Side-chain substitutions in a minibinder modelled against CbiX

The binder covered a largely helical patch on CbiX, a bacterial protein of cobalamin biosynthesis. This surface offered an aromatic ring and several small side chains, with positive and negative charges around them. All structures were computed rather than measured, and every statement about binding is a prediction drawn from the score of a modelled interface.

Target sequence: MPDTKTNKRALILVDHGSNVAEANGVLAEVANEIRQRGAGFDIVEYCHMEIASPTMEEAFQKCAELGAGEVVVHPYFLVPGRHSGFDIPAMAKEAAEKFPNLKHTVTDPLGLHEKIVDVVLERVSSVCWTKG

Starting sequence of the 91-residue minibinder: SKEEEIRRLRVELDRLSAESLRLAGELDAARRRGDNAAADAIVPRLSEVMIDLMIVGRKLERLTGKPQDYEGILDRADEIIMMYKAEKAAQ

Predicted structure:
């Protein structure tokens, strides 16, 4: 169906959540970086599985209020596990129950990727320059 | 009412638990006979039922304040899925 009012595309990043505020802030910064790059998403939000706001439900609500017709949920985890395989899909599906016209998909987590390995190598290379 | 909602969700939990166990058994049987086409068809169906089971279980836990008995079924089904995927990858 062309020309719907809810055809914006949203990304929601989700991590576990922490009682350390700085840890939760990293996800917000990643979301902001993606938003500034304009990577094919009109809306970029984040949430936490537990402990901290926003929750998955709050992130879905915000995306709906901003006019999303589609939400892509990305588990911001380094490795696959029960959270990325079951918990997050269940949380997303439950949150989506309030928004029957809003489609959603849950992707794989970050996992093993050459770009992740590149970041690791970059971080460790600075240790080799001076011992002074 | 809250009591009526709890009763409805308990019926749903039992239904989804039974369906999860049935599909896990079918997957295990297909895996053991080497029928990858059948197993590949079952995995997404089992995954969807398991997600719904978790949703119903979580709703019941919120309404009753008590743990619900679905985690063992999730663990069993996941174990069978993992065994199948490992065996398939080794083929």
């Amino acid at each position: 169906m062309p020309d719907t009012k809810t055809n914006k595309r949203a990304l929601i990043l989700v991590d576990h959540g922490s009682n350390v505020a700085e840890a939760n802030g990293v996800l917000a910064e990643v979301a902001n970086e993606i938003r500034q790059r304009g990577a094919g998403f009109d809306i970029v939000e984040y949430c936490h599985m537990e402990i901290a706001s926003p929750t998955m439900e709050e992130a879905f609500q915000k995306c709906a209020e901003l006019g999303a017709g589609e939400v892509v949920v990305h588990p911001y985890f380094l490795v696959p596990g029960r959270h990325s395989g079951f918990d997050i899909p269940a949380m997303a599906k439950e949150a989506a129950e309030k928004f029957p016209n809003l489609k959603h998909t849950v992707t794989d987590p970050l996992g093993l990727h050459e770009k992740i390995v590149d970041v690791v190598l970059e971080r460790v290379s600075s240790v080799c320059w001076t011992k002074g | 009412s809250k009591e009526e909602e709890i009763r409805r969700l308990r019926v749903e939990l039992d239904r989804l638990s039974a369906e999860s166990l049935r599909l896990a058994g079918e997957l295990d049987a297909a895996r053991r006979r080497g029928d990858n086409a059948a197993a590949d068809a079952i995995v997404p169906r089992l995954s969807e039922v398991m997600i719904d089971l978790m949703i119903v279980g979580r709703k019941l836990e919120r309404l009753t304040g008590k743990p619900q008995d679905y985690e063992g079924i999730l663990d069993r089904a996941d174990e069978i899925i993992m065994m199948y995927k490992a065996e398939k990858a080794a083929q």

At the start, the binder's second helix laid M50, I51 and M54 against the target's F86, while I55 lay against the target's A90, K93 and E94. Salt bridges joined binder D52 to target K93, binder R58 and R62 to target E94, and binder K59 to target E97. From the third helix, E71 and D75 paired with the target's R82. Each design was made from the best design so far and compared with it. All substitutions refer to the binder.

Design 1, L74M/D75N, came out ahead in the prediction. In the third helix, L74 had only grazed the target's R82, whereas the flexible methionine reached the target's F86. N75 kept a hydrogen bond to R82 in place of the aspartate's salt bridge, and binder R58 switched partners from target E94 to D87. Added cover for the aromatic ring may have helped, but the two substitutions could not be separated here. Both were carried forward.

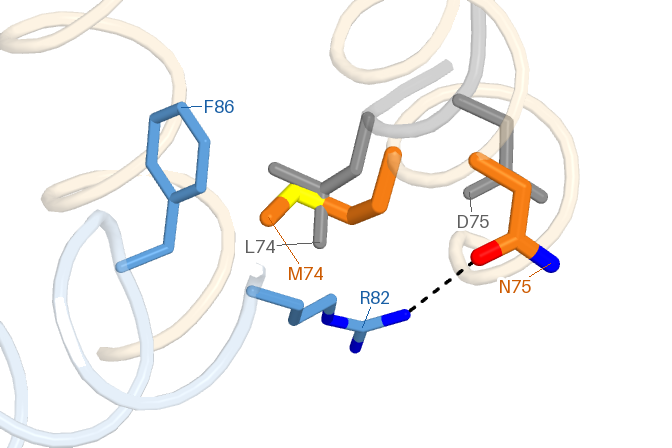
L74M/D75N beside target R82 and F86, with old side chains in gray, new ones in orange and target residues in blue. Dashes in these pictures mark polar contacts in a single prediction; the discussion ignores those that don't recur across predictions.

Design 2, I51L/I55V/E71D, was predicted to bind worse. Binder I51 had touched the target's F86, P89 and A90, I55 had met A90 and K93, and E71 had paired with R82. Although conservative, the substitutions moved a branch point and shortened two side chains, which may have loosened the fit. The variant could not be placed reliably on the target, so its new contacts were unknown.

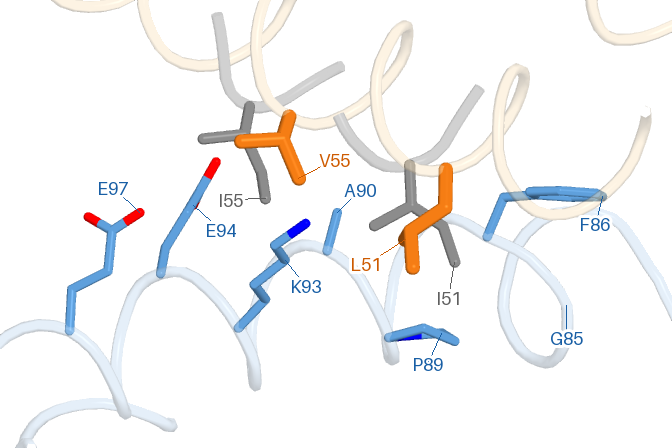
I51L/I55V near target F86, P89, A90 and K93.

With E48M/M50Y, design 3 fell far behind in the prediction. In the second helix, E48 had formed a salt bridge with the target's K93, and M50 had rested on the target's F86. Methionine cannot supply that charge, and tyrosine is broader and stiffer than the residue it replaced. Either could have mattered, but the model gave no dependable complex to examine.

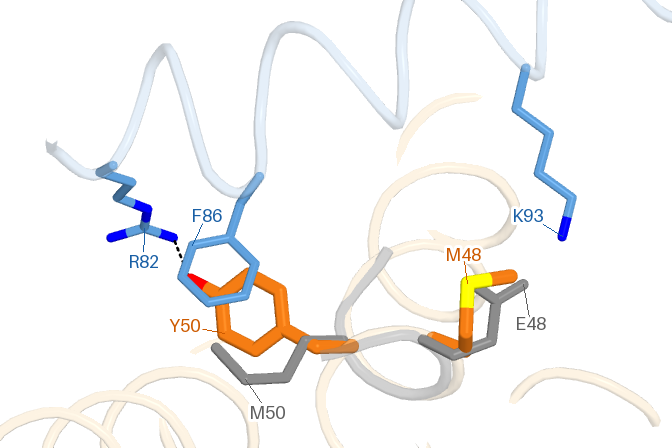
E48M/M50Y with target R82, F86 and K93.

Design 4 carried S47A/I51Y/D78P and underperformed badly in silico. All three binder positions had faced the target's F86, with S47 only just in reach. The binding arrangement became uncertain. A tyrosine may have crowded the space at 51, and proline, which lacks a backbone amide hydrogen, could have distorted the third helix.

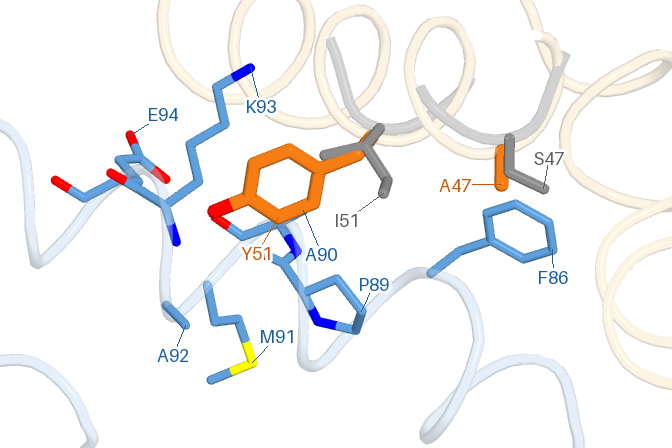
S47A/I51Y near target F86, P89, A90 and K93, with the variant laid onto the earlier design's pose.

The substitutions I51Q/M74L/D78W in design 5 were expected to enhance affinity. Where D78 had touched only the target's F86, tryptophan spread across G81, R82, G85 and F86. Glycines leave the backbone exposed, so this stretch plausibly suited a broad, flat ring. Binder Q51 kept contact with target F86 and A90 and traded P89 for K93, while the restored L74 now lay against both R82 and F86. Elsewhere, binder I55 left A90, and R58 returned from D87 to E94. Tryptophan offered the most obvious explanation, although it was not added alone. This became the best design so far.

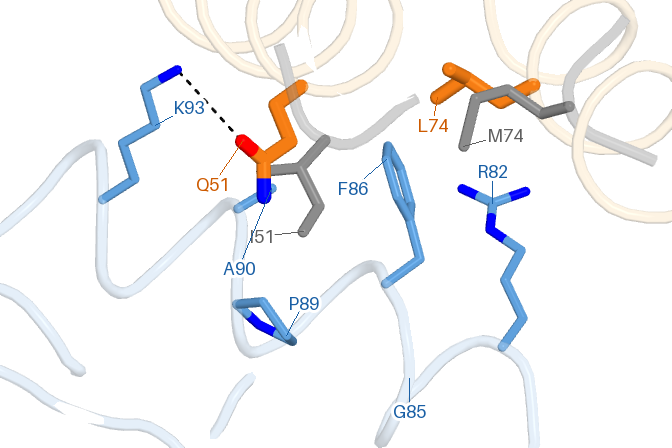
I51Q/M74L among target R82, G85, F86, P89, A90 and K93.

Design 6, D52N/E71A/L74I, was inferior by the score. Binder N52 reduced the salt bridge with target K93 to a hydrogen bond, and A71 gave up the pairing with target R82. I74 still met the target's F86 but no longer reached R82. Each substitution diminished a contact with a basic side chain, and their separate costs were unknown.

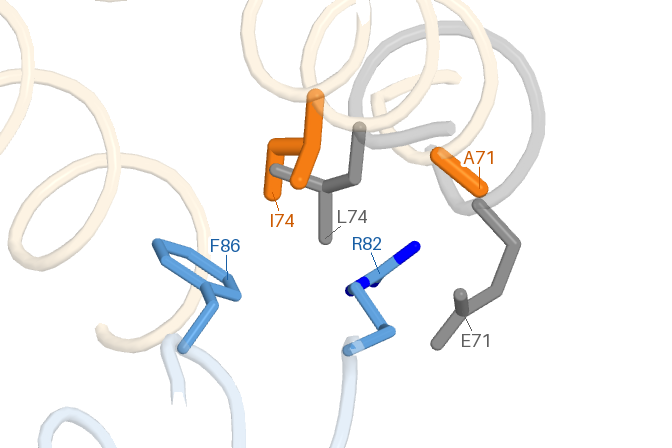
E71A/L74I beside target R82 and F86.

Q51Y/R58K/E71I, in design 7, was predicted to bind far worse. Binder Q51 had fitted among the target's F86, A90 and K93, R58 had touched M91 and paired with E94, and E71 had paired with R82. No trustworthy placement emerged. The variant combined a ring at 51, a shorter cation at 58 and the loss of an acid at 71, any of which might have been responsible.

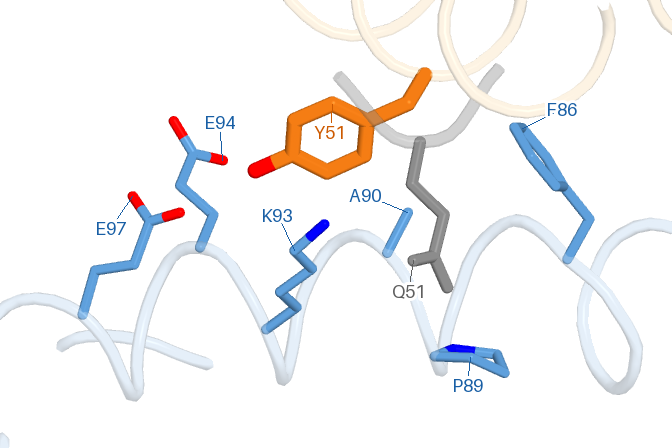
Q51Y near target F86, P89, A90 and K93.

Design 8 introduced Q51F/I55Y and was expected to reduce affinity sharply. These binder positions, a helical turn apart, had together covered the target's F86, A90, K93 and E94. Two rings may have been too bulky to lie against the target helix, though the modelled complex was too uncertain to show it.

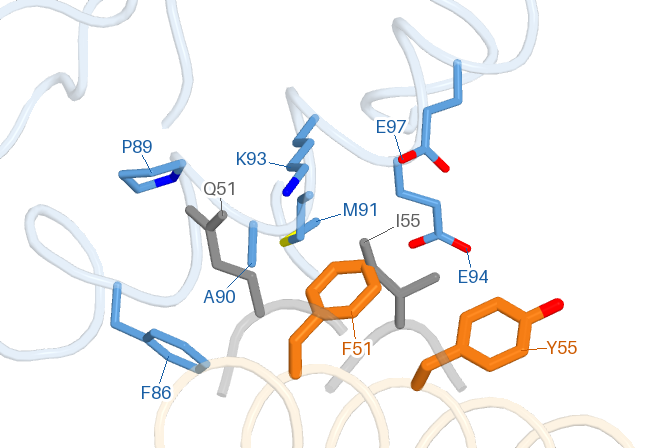
Q51F/I55Y facing target F86, A90, K93 and E94.

Design 9, I55Y/E71K/L74V, also came out far behind in the prediction. Binder I55 had lain against the target's K93 and E94, and L74 against R82 and F86. Besides enlarging the former and shortening the latter, the design put a positive charge where E71 had paired with R82. Repulsion was a reasonable suspect, but the new contacts could not be established.

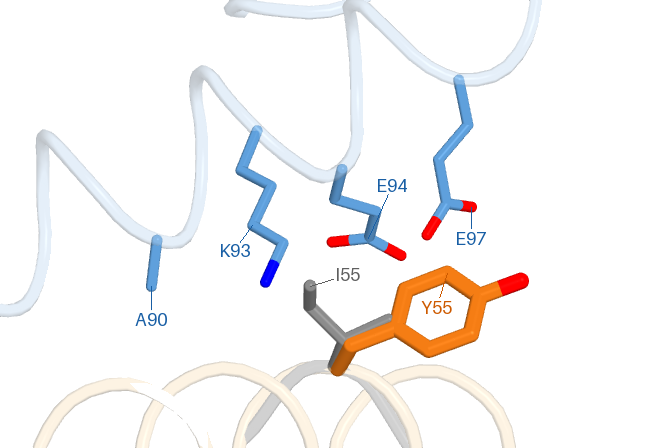
I55Y near target A90, K93, E94 and E97, with the variant laid onto the earlier design's pose.

The single substitution R62H made design 10 inferior by the score. Arginine had reached from the binder's second helix to form a salt bridge with the target's E94, whereas histidine held no lasting contact. Being shorter and mostly uncharged at neutral pH, it was presumably a poor partner for that glutamate. The arginine was retained.

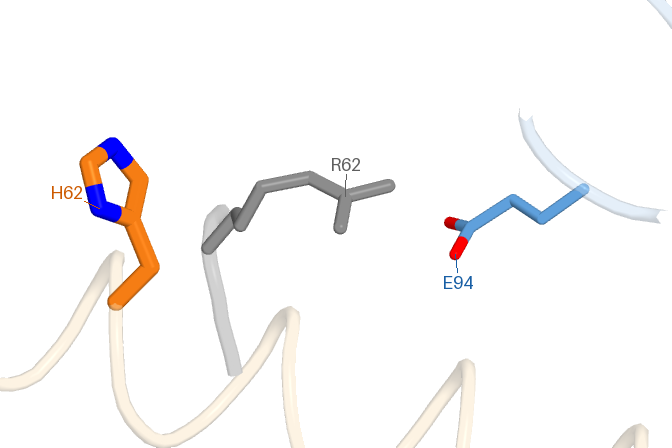
R62H beside target E94.

Design 11, the reversion N75D, underperformed in silico. The binder regained a salt bridge with the target's R82 in place of a hydrogen bond, so the contacts alone did not explain the loss. One possibility was that a second acid near binder E71 cost more in repulsion and lost hydration than it returned. The comparison did isolate a predicted preference for asparagine over aspartate here.

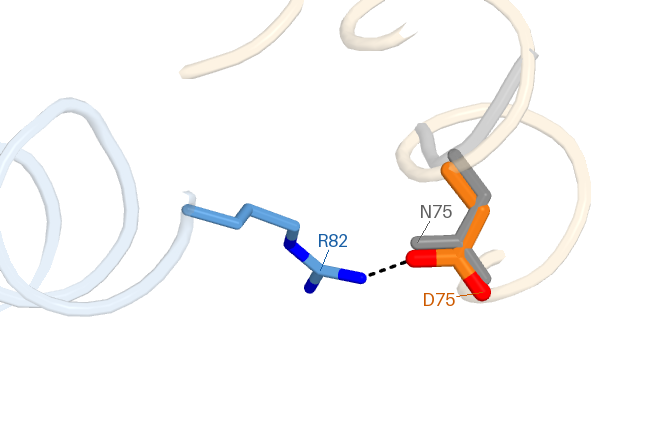
N75D beside target R82.

In design 12, W78E was predicted to weaken binding greatly. The binder's tryptophan had covered the target's G81, R82, G85 and F86, and without it the model found no convincing arrangement. Glutamate might in principle have paired with R82, but it has no comparable flat surface. Together with the earlier replacement of aspartate, this suggested that the patch favored broad coverage over negative charge.

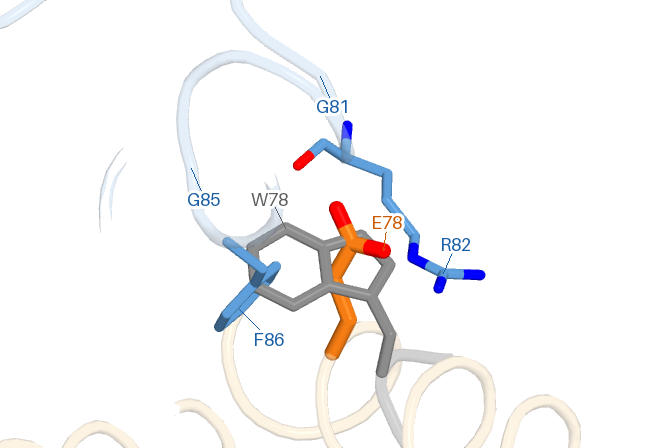
W78E with target G81, R82, G85 and F86.

Design 13, M50W/I55R/W78D, was far inferior by the score. It removed the same tryptophan, added bulk where binder M50 had met the target's F86, and placed a cation where I55 had met K93 and E94. The position of the binder was again unresolved. Losing W78 may have been enough, and a tryptophan at 50 did not rescue this combination.

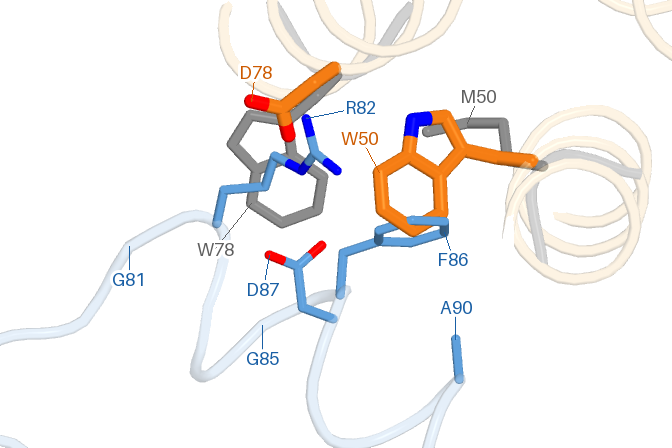
M50W/W78D near target G81, R82, G85, F86 and D87, with the variant laid onto the earlier design's pose.

With S47T alone, design 14 outperformed the best design so far in silico. Both serine and threonine at this site in the second helix made only marginal contact with the target's F86, leaving the gain unexplained by the contacts. The extra methyl group may have improved local packing. T47 was carried forward.

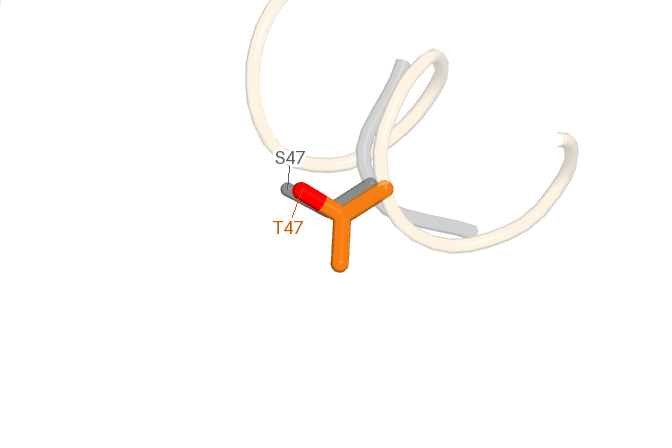
S47T, with no target residue close enough to be drawn.

Design 15, T47N/Q51H/L74T, was expected to reduce affinity markedly. All three binder residues had bordered the target's F86, and Q51 had also formed a hydrogen bond with K93. Histidine may not have matched the glutamine's flexible reach, while threonine offered less nonpolar surface than leucine. Without a credible placement, these explanations remained conjectures.

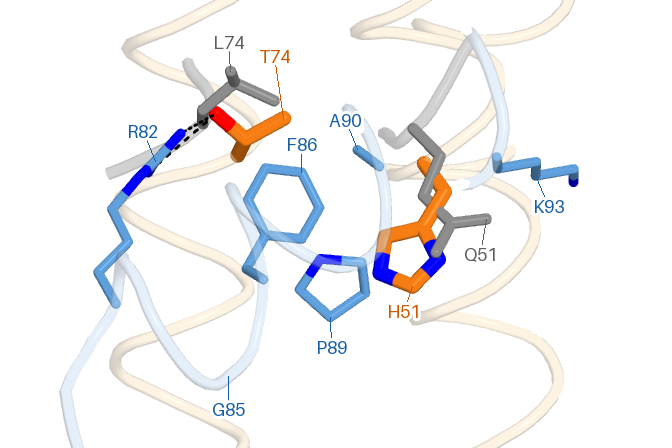
Q51H/L74T among target R82, G85, F86, A90 and K93.

For design 16, I55Y/R58K/L74W, predicted binding was far worse. Binder Y55 nevertheless extended the isoleucine's contacts to target A90 and E97, forming a hydrogen bond with the latter. K58 paired with target D87 instead of E94, and W74 kept the leucine's partners, R82 and F86. Binder T47 moved closer to F86, but Q51 left A90 and K93 for the backbone of G85, and W78 lost its contact with G85. The larger rings may have shifted the binder, gaining local contacts at the expense of the overall fit.

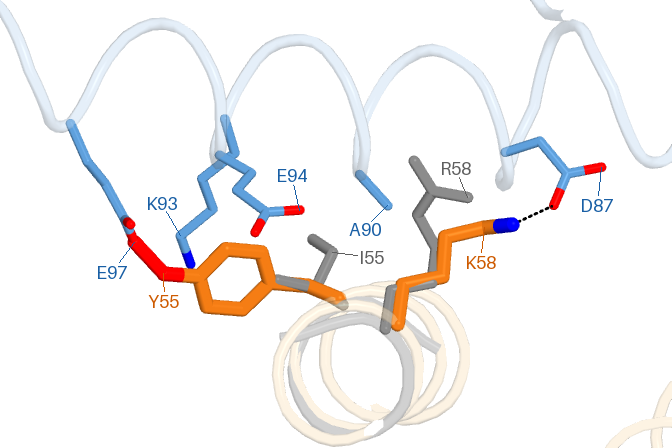
I55Y/R58K near target D87, A90, K93, E94 and E97, with the old binder laid onto the new pose.

Design 17, I55F/E71M/L74W, underperformed by a wide margin in silico. Binder F55 added target E97 to its contacts, W74 met R82 and F86, and M71 merely brushed R82 where glutamate had formed a salt bridge. Binder Q51 again exchanged A90 and K93 for the backbone of G85, T47 settled against F86, and M54 lost D87. The recurring rearrangement suggested that rings at 55 and 74 together displaced their neighbors, although the missing salt bridge could also have contributed.

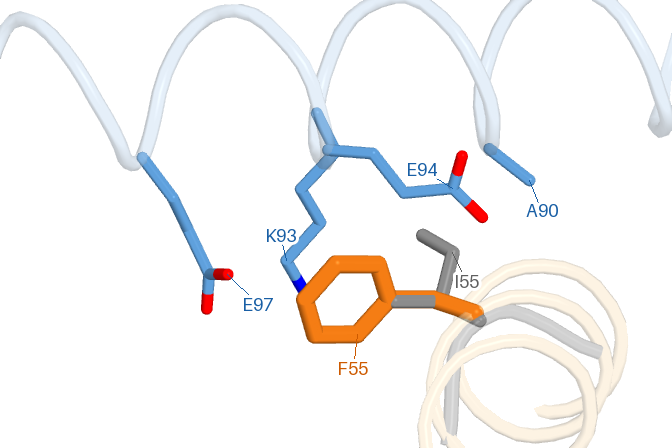
I55F near target A90, K93, E94 and E97, with the old binder laid onto the new pose.

V56A/R76Y/M82Q brought design 18 out ahead in the prediction. None of these binder positions, one in the second helix and two in the third, made persistent contact with the target before or after. Any benefit was presumably indirect, perhaps through the binder's own packing or charge, and could not be assigned to one substitution. All three were kept.

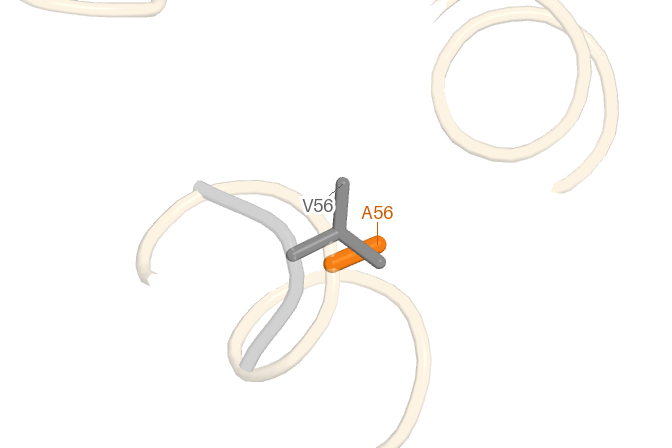
V56A, with no target residue near enough to be shown.

Design 19, D52N/K59H, was predicted to bind worse. Binder D52 and K59 had formed salt bridges with the target's K93 and E97, respectively, and neither replacement kept a stable contact. Binder R58 also left E94 for the backbone of target M49, and I55 lost K93. A hydrogen bond from binder Q51 to K93 and contact between W78 and target G81 apparently did not compensate for the lost charge pairs.

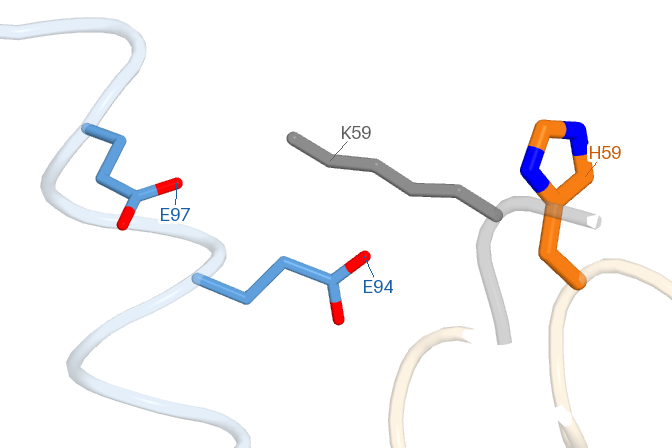
K59H beside target E94 and E97.

The best design overall was design 18, which differed from the start by S47T/I51Q/V56A/D75N/R76Y/D78W/M82Q. It was predicted to bind far better than the starting design, and its interface was modelled with confidence.

Final sequence: SKEEEIRRLRVELDRLSAESLRLAGELDAARRRGDNAAADAIVPRLTEVMQDLMIAGRKLERLTGKPQDYEGILNYAWEIIQMYKAEKAAQ

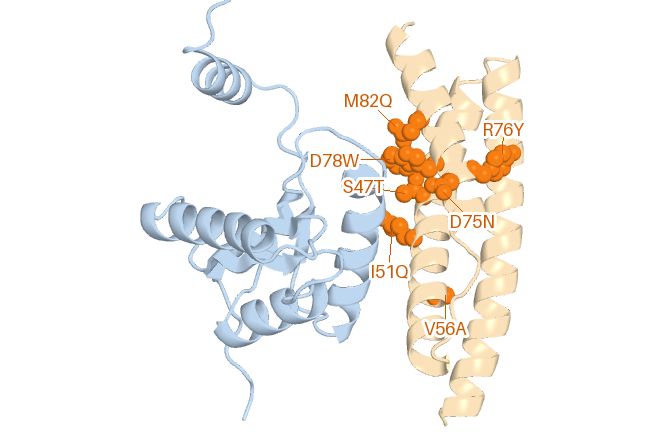
The whole final complex, with the target in pale blue, the binder in pale orange and side chains that differ from the start as orange spheres.

The predictions favored a binder that surrounded the target's F86 with M50, Q51, M54 and L74, and laid a broad tryptophan at 78 across the target's R82, G85 and F86. Around this center they favored complementary charges: acids at binder positions 52 and 71 for target K93 and R82, and long basic side chains at 58 and 62 for E94 and at 59 for E97. Isoleucine at 55 suited the stretch along target K93 and E94. Single substitutions gave the clearest support, favoring tryptophan over glutamate at 78, arginine over histidine at 62, asparagine over aspartate at 75 and threonine over serine at 47.

The predictions disfavored acids at binder positions 75 and 78, even with the target's R82 nearby. Designs with aromatic rings at 50, 51, 55 or 74, with β-branched residues at 74, or without the charges at 52, 58, 59 or 71 or with those side chains shortened generally fell behind, although these changes were only tested in combination. On this surface the models favored one large ring, at 78, with slimmer side chains around F86 and the outer salt bridges preserved.